Scientist: The target is a HAD family hydrolase from an Actinomycetes bacterium.

Target sequence: MLTTPVRDSFAAFARDEGIDPELLWAVMRDVARTGDDPFTLVETGRIPLEEFDRRVAGLVNDRLGTRIAHENLKVRLFSGAGPDEAMIGAVRTARTNGVPTGLVSNSWGGNYGEGGYQRAMFDELFDTVVISGEVGLRKPQPEIYLLAAGRLRAEPFDCVFVDDFKVNSDGAAAVGMLGVHHRTADETLPRLESFLGVALR

Starting minibinder sequence: ADWDLILAALRIVRNVKRLRAAGRLSDERAEAALKRTKRVLRPELKEAFGEEDPGYEFNPSDEEFDAFVEALKDEQLGPEDAAEQ

In silico complex, binder last:
């Protein structure tokens, strides 16, 4: 959780395009429910980013009667995402206090440019970085959580896993970790502090 | 109350107890894991039920735990810090 929520980025895009943010979110949620949706296809390398842009623009325009351009659409959808300084600070503090840290990311190929973060920052914050496209696994597959825990030399019962998508935190709980569905730092950090025994603010 | 978190914490408690009983986890490590997990669990149970558990500790049998899990149904977990999408 190193960026602001995806829904907030989509809402910012909707406001810039003159679209009702709630209607755009509903369309994106509905699109993501199919097995051959553009998000899944681009994330697995089945279609190029340009095709993703065309398909998503087409779906939004068809459903909402809009005329959004497809050019660099993925970039424009996520351009409102910024660093979540509270959560980044918490990761840095945990690491300074000797807590092993890991990142598990479902990569969409250039979705956030260089993942929305410089690689140097990932190396500063995390003892391990697990990227779905590099390991051939994705959340919520059990194997990706177990791979991350193994690289940290931790048992699942020693791990807390934070994700803003419930299906992913549920997947971590299924392998025996403490899954935390992240909504806000104010809710998440006390739970991490209780589990880790470390002040994170 | 965050029932997903309660369920995840209860699964950890059960798993740690099973590993200890099987001799696969030392008493010291098991007690540390249980204490840590209960620090998370106690506030959530207080919020859900309005008080701490009625006994000294929440300690269901395996059958009671399975019944409780079935009543709540499926939800989730992670390593120490956030994954990104």
């Amino acid at each position: 959780m190193l960026t602001t929520p995806v829904r907030d980025s989509f809402a910012a895009f909707a406001r810039d395009e003159g679209i009702d943010p709630e209607l755009l979110w509903a369309v994106m949620r509905d699109v993501a429910r199919t097995g051959d949706d553009p998000f899944t296809l681009v994330e697995t390398g089945r279609i190029p980013l340009e095709e993703f842009d065309r398909r998503v623009a087409g779906l939004v325009n068809d459903r909402l009667g809009t005329r959004i351009a497809h050019e660099n659409l993925k970039v424009r959808l996520f351009s409102g995402a910024g660093p979540d300084e509270a959560m980044i600070g918490a990761v840095r503090t945990a690491r300074t206090n000797g807590v092993p840290t890991g990142l598990v990311s479902n990569s969409w190929g250039g979705n956030y440019g260089e993942g929305g973060y410089q690689r140097a920052m990932f190396d500063e914050l995390f003892d391990t970085v697990v990227i779905s496209g590099e390991v051939g696994l994705r959340k919520p597959q059990p194997e990706i959580y177990l791979l991350a825990a193994g690289r940290l030399r931790a048992e699942p019962f020693d791990c807390v896993f934070v994700d803003d998508f419930k299906v992913n935190s549920d997947g971590a709980a299924a392998v025996g970790m403490l899954g935390v569905h992240h909504r806000t730092a104010d809710e998440t950090l006390p739970r991490l502090e209780s589990f880790l025994g470390v002040a994170l603010r | 109350a965050d029932w997903d978190l309660i369920l995840a914490a209860l699964r950890i408690v059960r798993n740690v107890k099973r590993l200890r009983a099987a001799g696969r986890l030392s008493d010291e490590r098991a007690e540390a894991a249980l204490k840590r997990t209960k620090r998370v669990l106690r506030p959530e149970l207080k919020e859900a039920f309005g008080e701490e558990d009625p006994g000294y500790e929440f300690n269901p049998s395996d059958e009671e735990f399975d019944a409780f899990v079935e009543a709540l149904k499926d939800e989730q977990l992670g390593p120490e810090d956030a994954a990104e999408q």

Colleague: All the structures and binding outcomes we discuss are computed predictions, not measurements.

Scientist: If I introduce L5F and E84K into the binder, does binding go down?

Colleague: No, predicted binding goes up, making this the best design so far. In helix 1, F5 keeps leucine's contacts with target L178 and R191 and also reaches V180. K84, in helix 3, has no lasting contact. The binder shifts, gaining a hydrogen bond from its R11 to the target's A173 backbone, while its A8 and R39 lose contacts. The larger ring may suit this hydrophobic patch, but either mutation could be responsible.

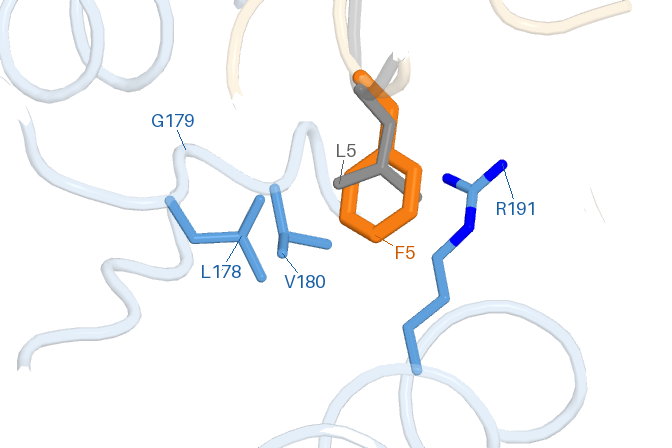
L5F beside target L178, V180 and R191, with the old side chain gray, the new one orange and target residues blue. Each close-up shows one of several predicted models, with close polar atoms joined by dashes; the discussion ignores those that don't recur across predictions.

Scientist: Following F5L and A9S, how does the binder compare with the best design so far?

Colleague: It is predicted to bind worse. Position 5 loses target V180, while the polar S9, like alanine, only grazes target L178. Binder R39 regains its contacts as the pose shifts, apparently without compensating. We keep F5 and A9.

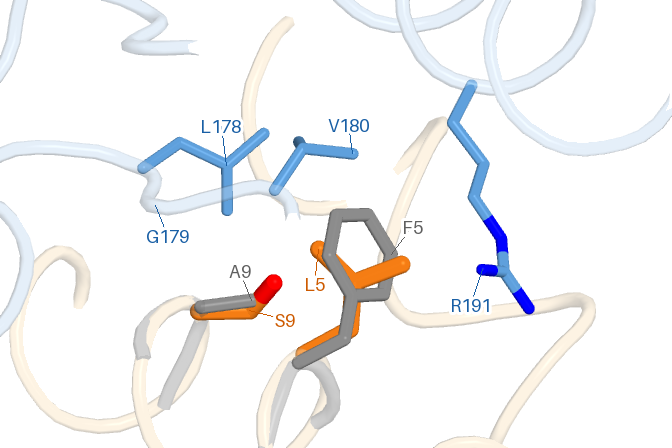
F5L and A9S near target L178, V180 and R191.

Scientist: Can D4S with F5R be regarded as beneficial?

Colleague: No, the pair is predicted to be highly detrimental. No reliable pose emerges, so the new contacts are unknown. Serine cannot keep binder D4's salt bridge with target K166, and arginine would bring positive charge beside target R191 and the hydrophobic L178 and V180.

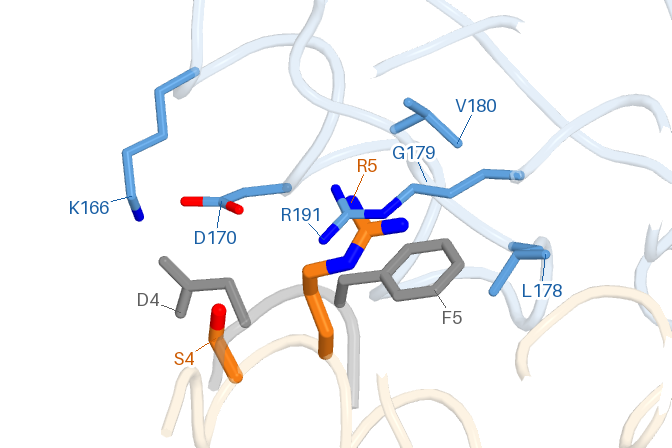
F5R and D4S laid onto the earlier pose, near target K166, D170, L178 and R191.

Scientist: Choose one label for I12L with N15T: beneficial, detrimental or neutral.

Colleague: Detrimental, by prediction. In helix 1, I12 rests against target F157 and L178, whereas leucine keeps only F157, so side-chain shape may matter. Position 15 just brushes target G176 either way. The binder moves, losing its D4 salt bridge and R11 hydrogen bond, though its D2 pairs with target R183.

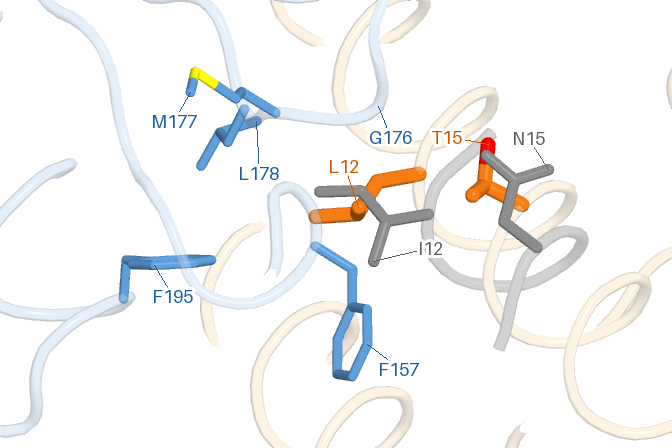
I12L and N15T near target F157, G176 and L178.

Scientist: Do L19I and R36Y strengthen the binder's hold?

Colleague: No, modelled binding gets far weaker, with no dependable pose. Binder L19 normally leans on target F157. R36, in helix 2, hydrogen-bonds to that residue's backbone, forms a salt bridge with target D158 and lies against F195. Tyrosine cannot supply the charge, a plausible cause, though L19I may contribute.

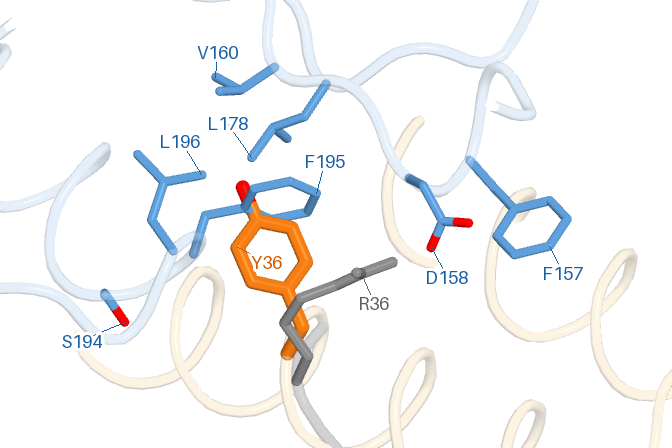
R36Y laid onto the earlier pose, near target F157, D158 and F195.

Scientist: Can I order R11L with Q85D without worrying about losing binding?

Colleague: No, binding is expected to drop. Leucine's side chain cannot donate arginine's hydrogen bond to the target's A173 backbone. At the binder's tail, previously without stable contact, D85 skims target N106 and F165. The shifted pose pairs binder D2 with target R183, seemingly too little compensation.

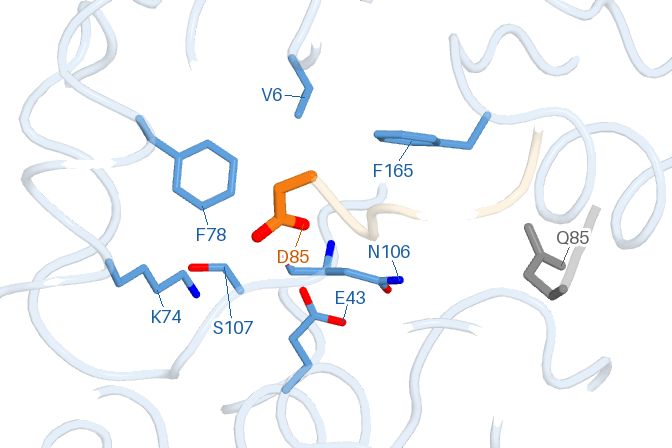
Q85D near target N106 and F165, with the old binder laid onto the new pose.

Scientist: If I introduce D4G and R36N, does binding go down?

Colleague: Yes, predicted binding drops sharply. G4 loses the salt bridge to target K166. The shorter, neutral N36 still meets target F195 but gives up D158 and the F157 backbone. The binder shifts, losing its R11 hydrogen bond and gaining one through R39. Removing charge pairs from both helices probably hurts.

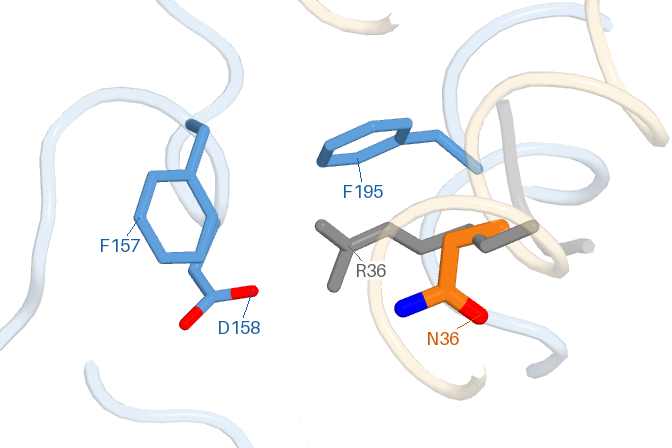
R36N beside target F157, D158 and F195.

Scientist: After R11I and I12Y, how does the binder compare?

Colleague: It is predicted to bind far worse than the best design so far. Y12 adds target M177, F195 and a hydrogen bond to the F157 backbone, but I11 loses the bond to target A173. The binder also loses its D4 salt bridge and F5's contact with target V180. Perhaps the bulky tyrosine displaces helix 1.

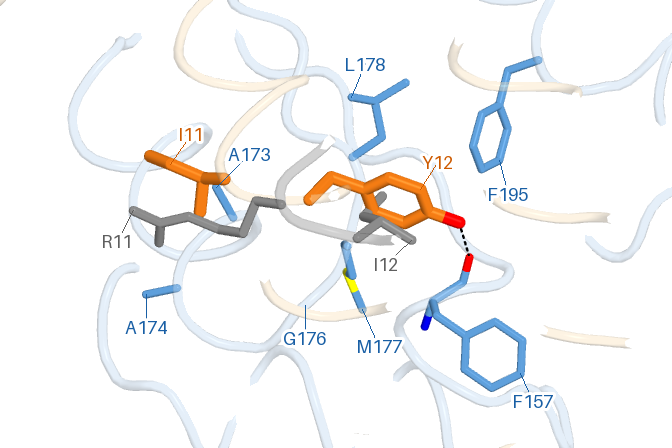
I12Y and R11I near target F157, A173, M177, L178 and F195.

Scientist: Can D4N with N15L be considered beneficial?

Colleague: No, it is computed to be very detrimental, leaving no trustworthy pose. Asparagine removes the charge facing target K166, and leucine puts a hydrophobic group where binder N15 hardly reaches target G176. Their effects can't be separated.

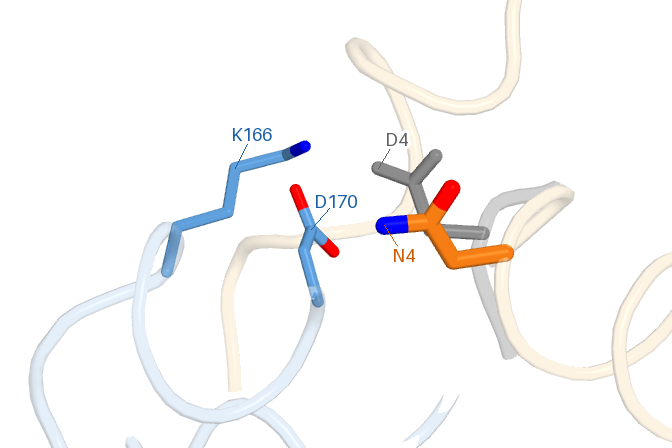
D4N laid onto the earlier pose, beside target K166 and D170.

Scientist: Which label fits F5L with K73I: beneficial, detrimental or neutral?

Colleague: Beneficial, in the prediction, and this becomes the best design so far. The pose shifts, and L5 keeps target L178 and R191 but loses V180. Position 73, in helix 3, has no persistent target contact before or after. The contacts don't explain the gain, but phenylalanine at position 5 is evidently dispensable.

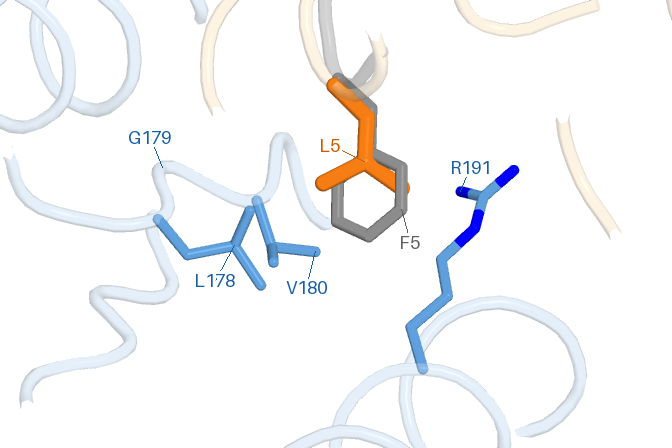
F5L beside target L178, V180 and R191.

Scientist: Do D4N and A8R tighten the binder's grip?

Colleague: No, predicted binding weakens. In helix 1, the small A8 sits against target L178. Arginine instead reaches target S169, A173 and G179 and forms a salt bridge with D170, but also approaches the positive K166. Meanwhile, binder N4 loses the salt bridge to that lysine. The poorer charge balance there may outweigh the added contacts.

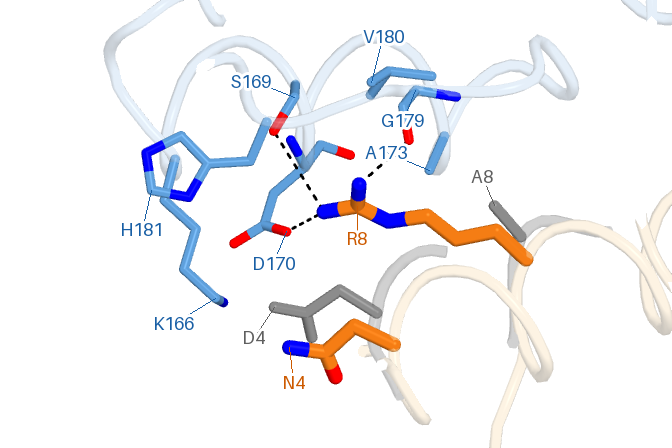
A8R and D4N near target K166, S169, D170, A173 and G179.

Scientist: Could I order N15P with A33V without risking binding?

Colleague: No, expect binding to fall. In helix 2, V33 touches target F157 just as alanine does. Binder position 15 has no stable contact either way, but proline may distort helix 1, which would fit binder I12 losing target M177.

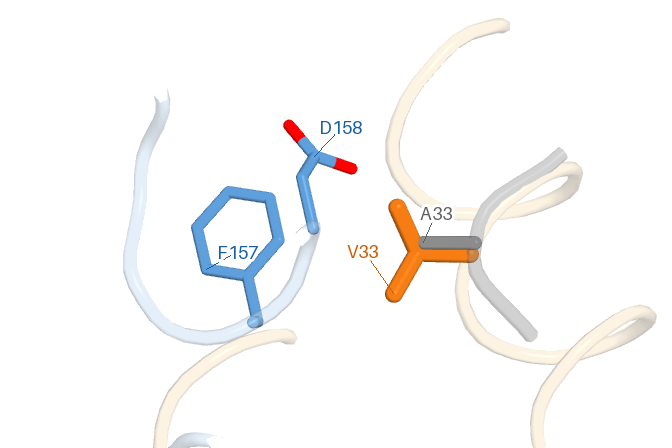
A33V beside target F157 and D158.

Scientist: So if I introduce D4S and A33I, does binding go down?

Colleague: No, predicted binding holds about steady, and neither mutation is carried forward. S4 replaces the salt bridge to target K166 with a hydrogen bond and removes a negative charge near target D170, possibly an even trade. I33 keeps target F157, while binder D2 stops packing against target R191. This hints that F5R and N15P were the more damaging halves of their pairs.

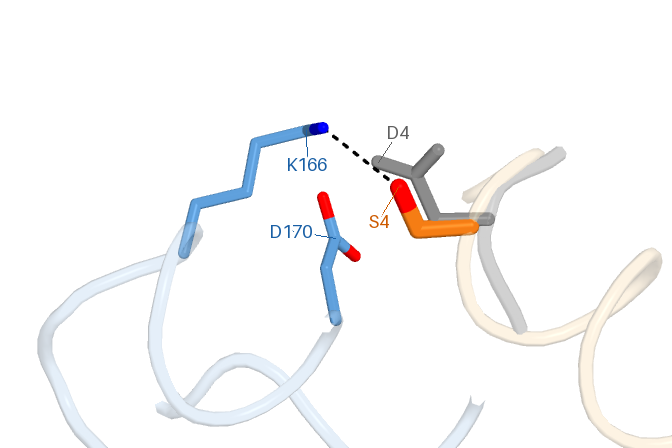
D4S beside target K166 and D170.

Scientist: Following R11K and R29Y, how does binding compare with the best design so far?

Colleague: It is predicted to be far worse, and the binder cannot be placed reliably. Binder R11 only grazes target A173 by now, whereas R29, in helix 2, lies against target F157 and forms a salt bridge with D158. Losing that charge pair seems the likelier cause, though it isn't isolated.

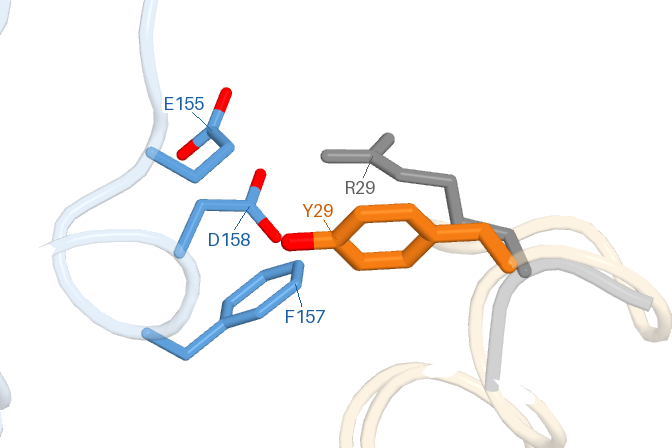
R29Y laid onto the earlier pose, near target E155, F157 and D158.

Scientist: Can D53F and P79E be regarded as beneficial?

Colleague: Yes, the pair is predicted to be beneficial, and both are kept. Neither position 53, in a binder loop, nor 79, in helix 3, holds a target contact before or after. An effect on the binder's own fold is possible, but the contacts offer no explanation.

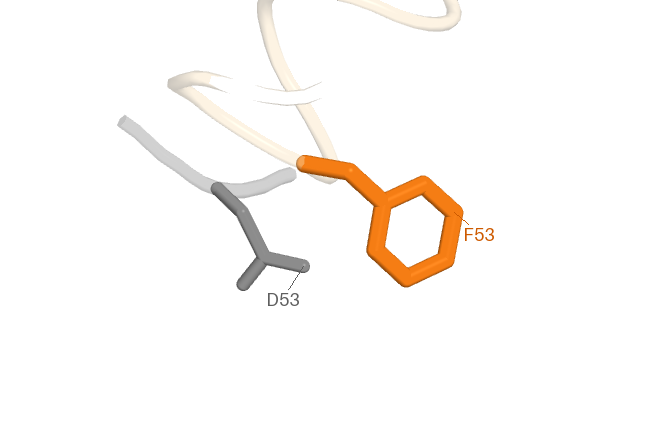
D53F, with no target residue close enough to be drawn.

Scientist: Which design is best overall?

Colleague: That one, which is predicted to bind far better than the start, with a confidently modelled interface. It carries D53F, K73I, P79E and E84K, none in steady contact with the target, and position 5 is leucine again.

Final sequence: ADWDLILAALRIVRNVKRLRAAGRLSDERAEAALKRTKRVLRPELKEAFGEEFPGYEFNPSDEEFDAFVEALIDEQLGEEDAAKQ

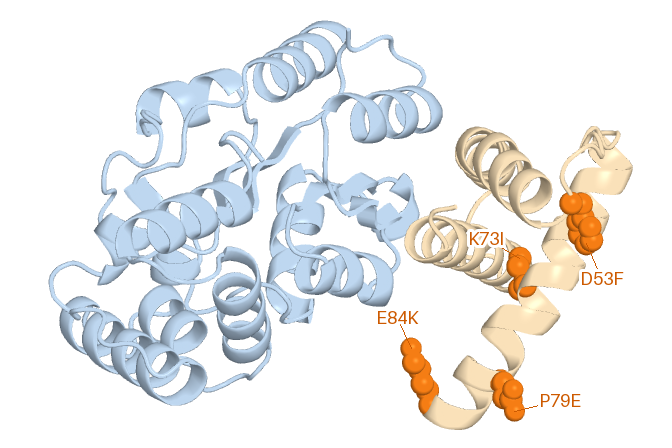
The final complex, with the target pale blue, the binder pale orange and side chains that differ from the start as orange spheres.

Scientist: What does this target want from a binder?

Colleague: The predictions favor hydrophobic side chains around target F157, supplied by binder I12, V16, L19, L25 and A33, and over target L178, supplied by binder L5, A8, I12 and V40. Around these they favor complementary charges: binder R29 and R36 for target D158, binder D2 and E44 for target R191, and binder D4 for target K166, although serine may serve there. Binder R39 adds a hydrogen bond to the target's S194 backbone.

Because the mutations come in pairs, individual preferences are inferences. On the binder, position 5 appears to accept leucine or phenylalanine, and 33 alanine or isoleucine. The predictions argue against replacing R29 or R36, putting arginine at 5 or 8, reshaping I12 or placing proline in helix 1. They favor preserving this binding face while exploring positions away from it.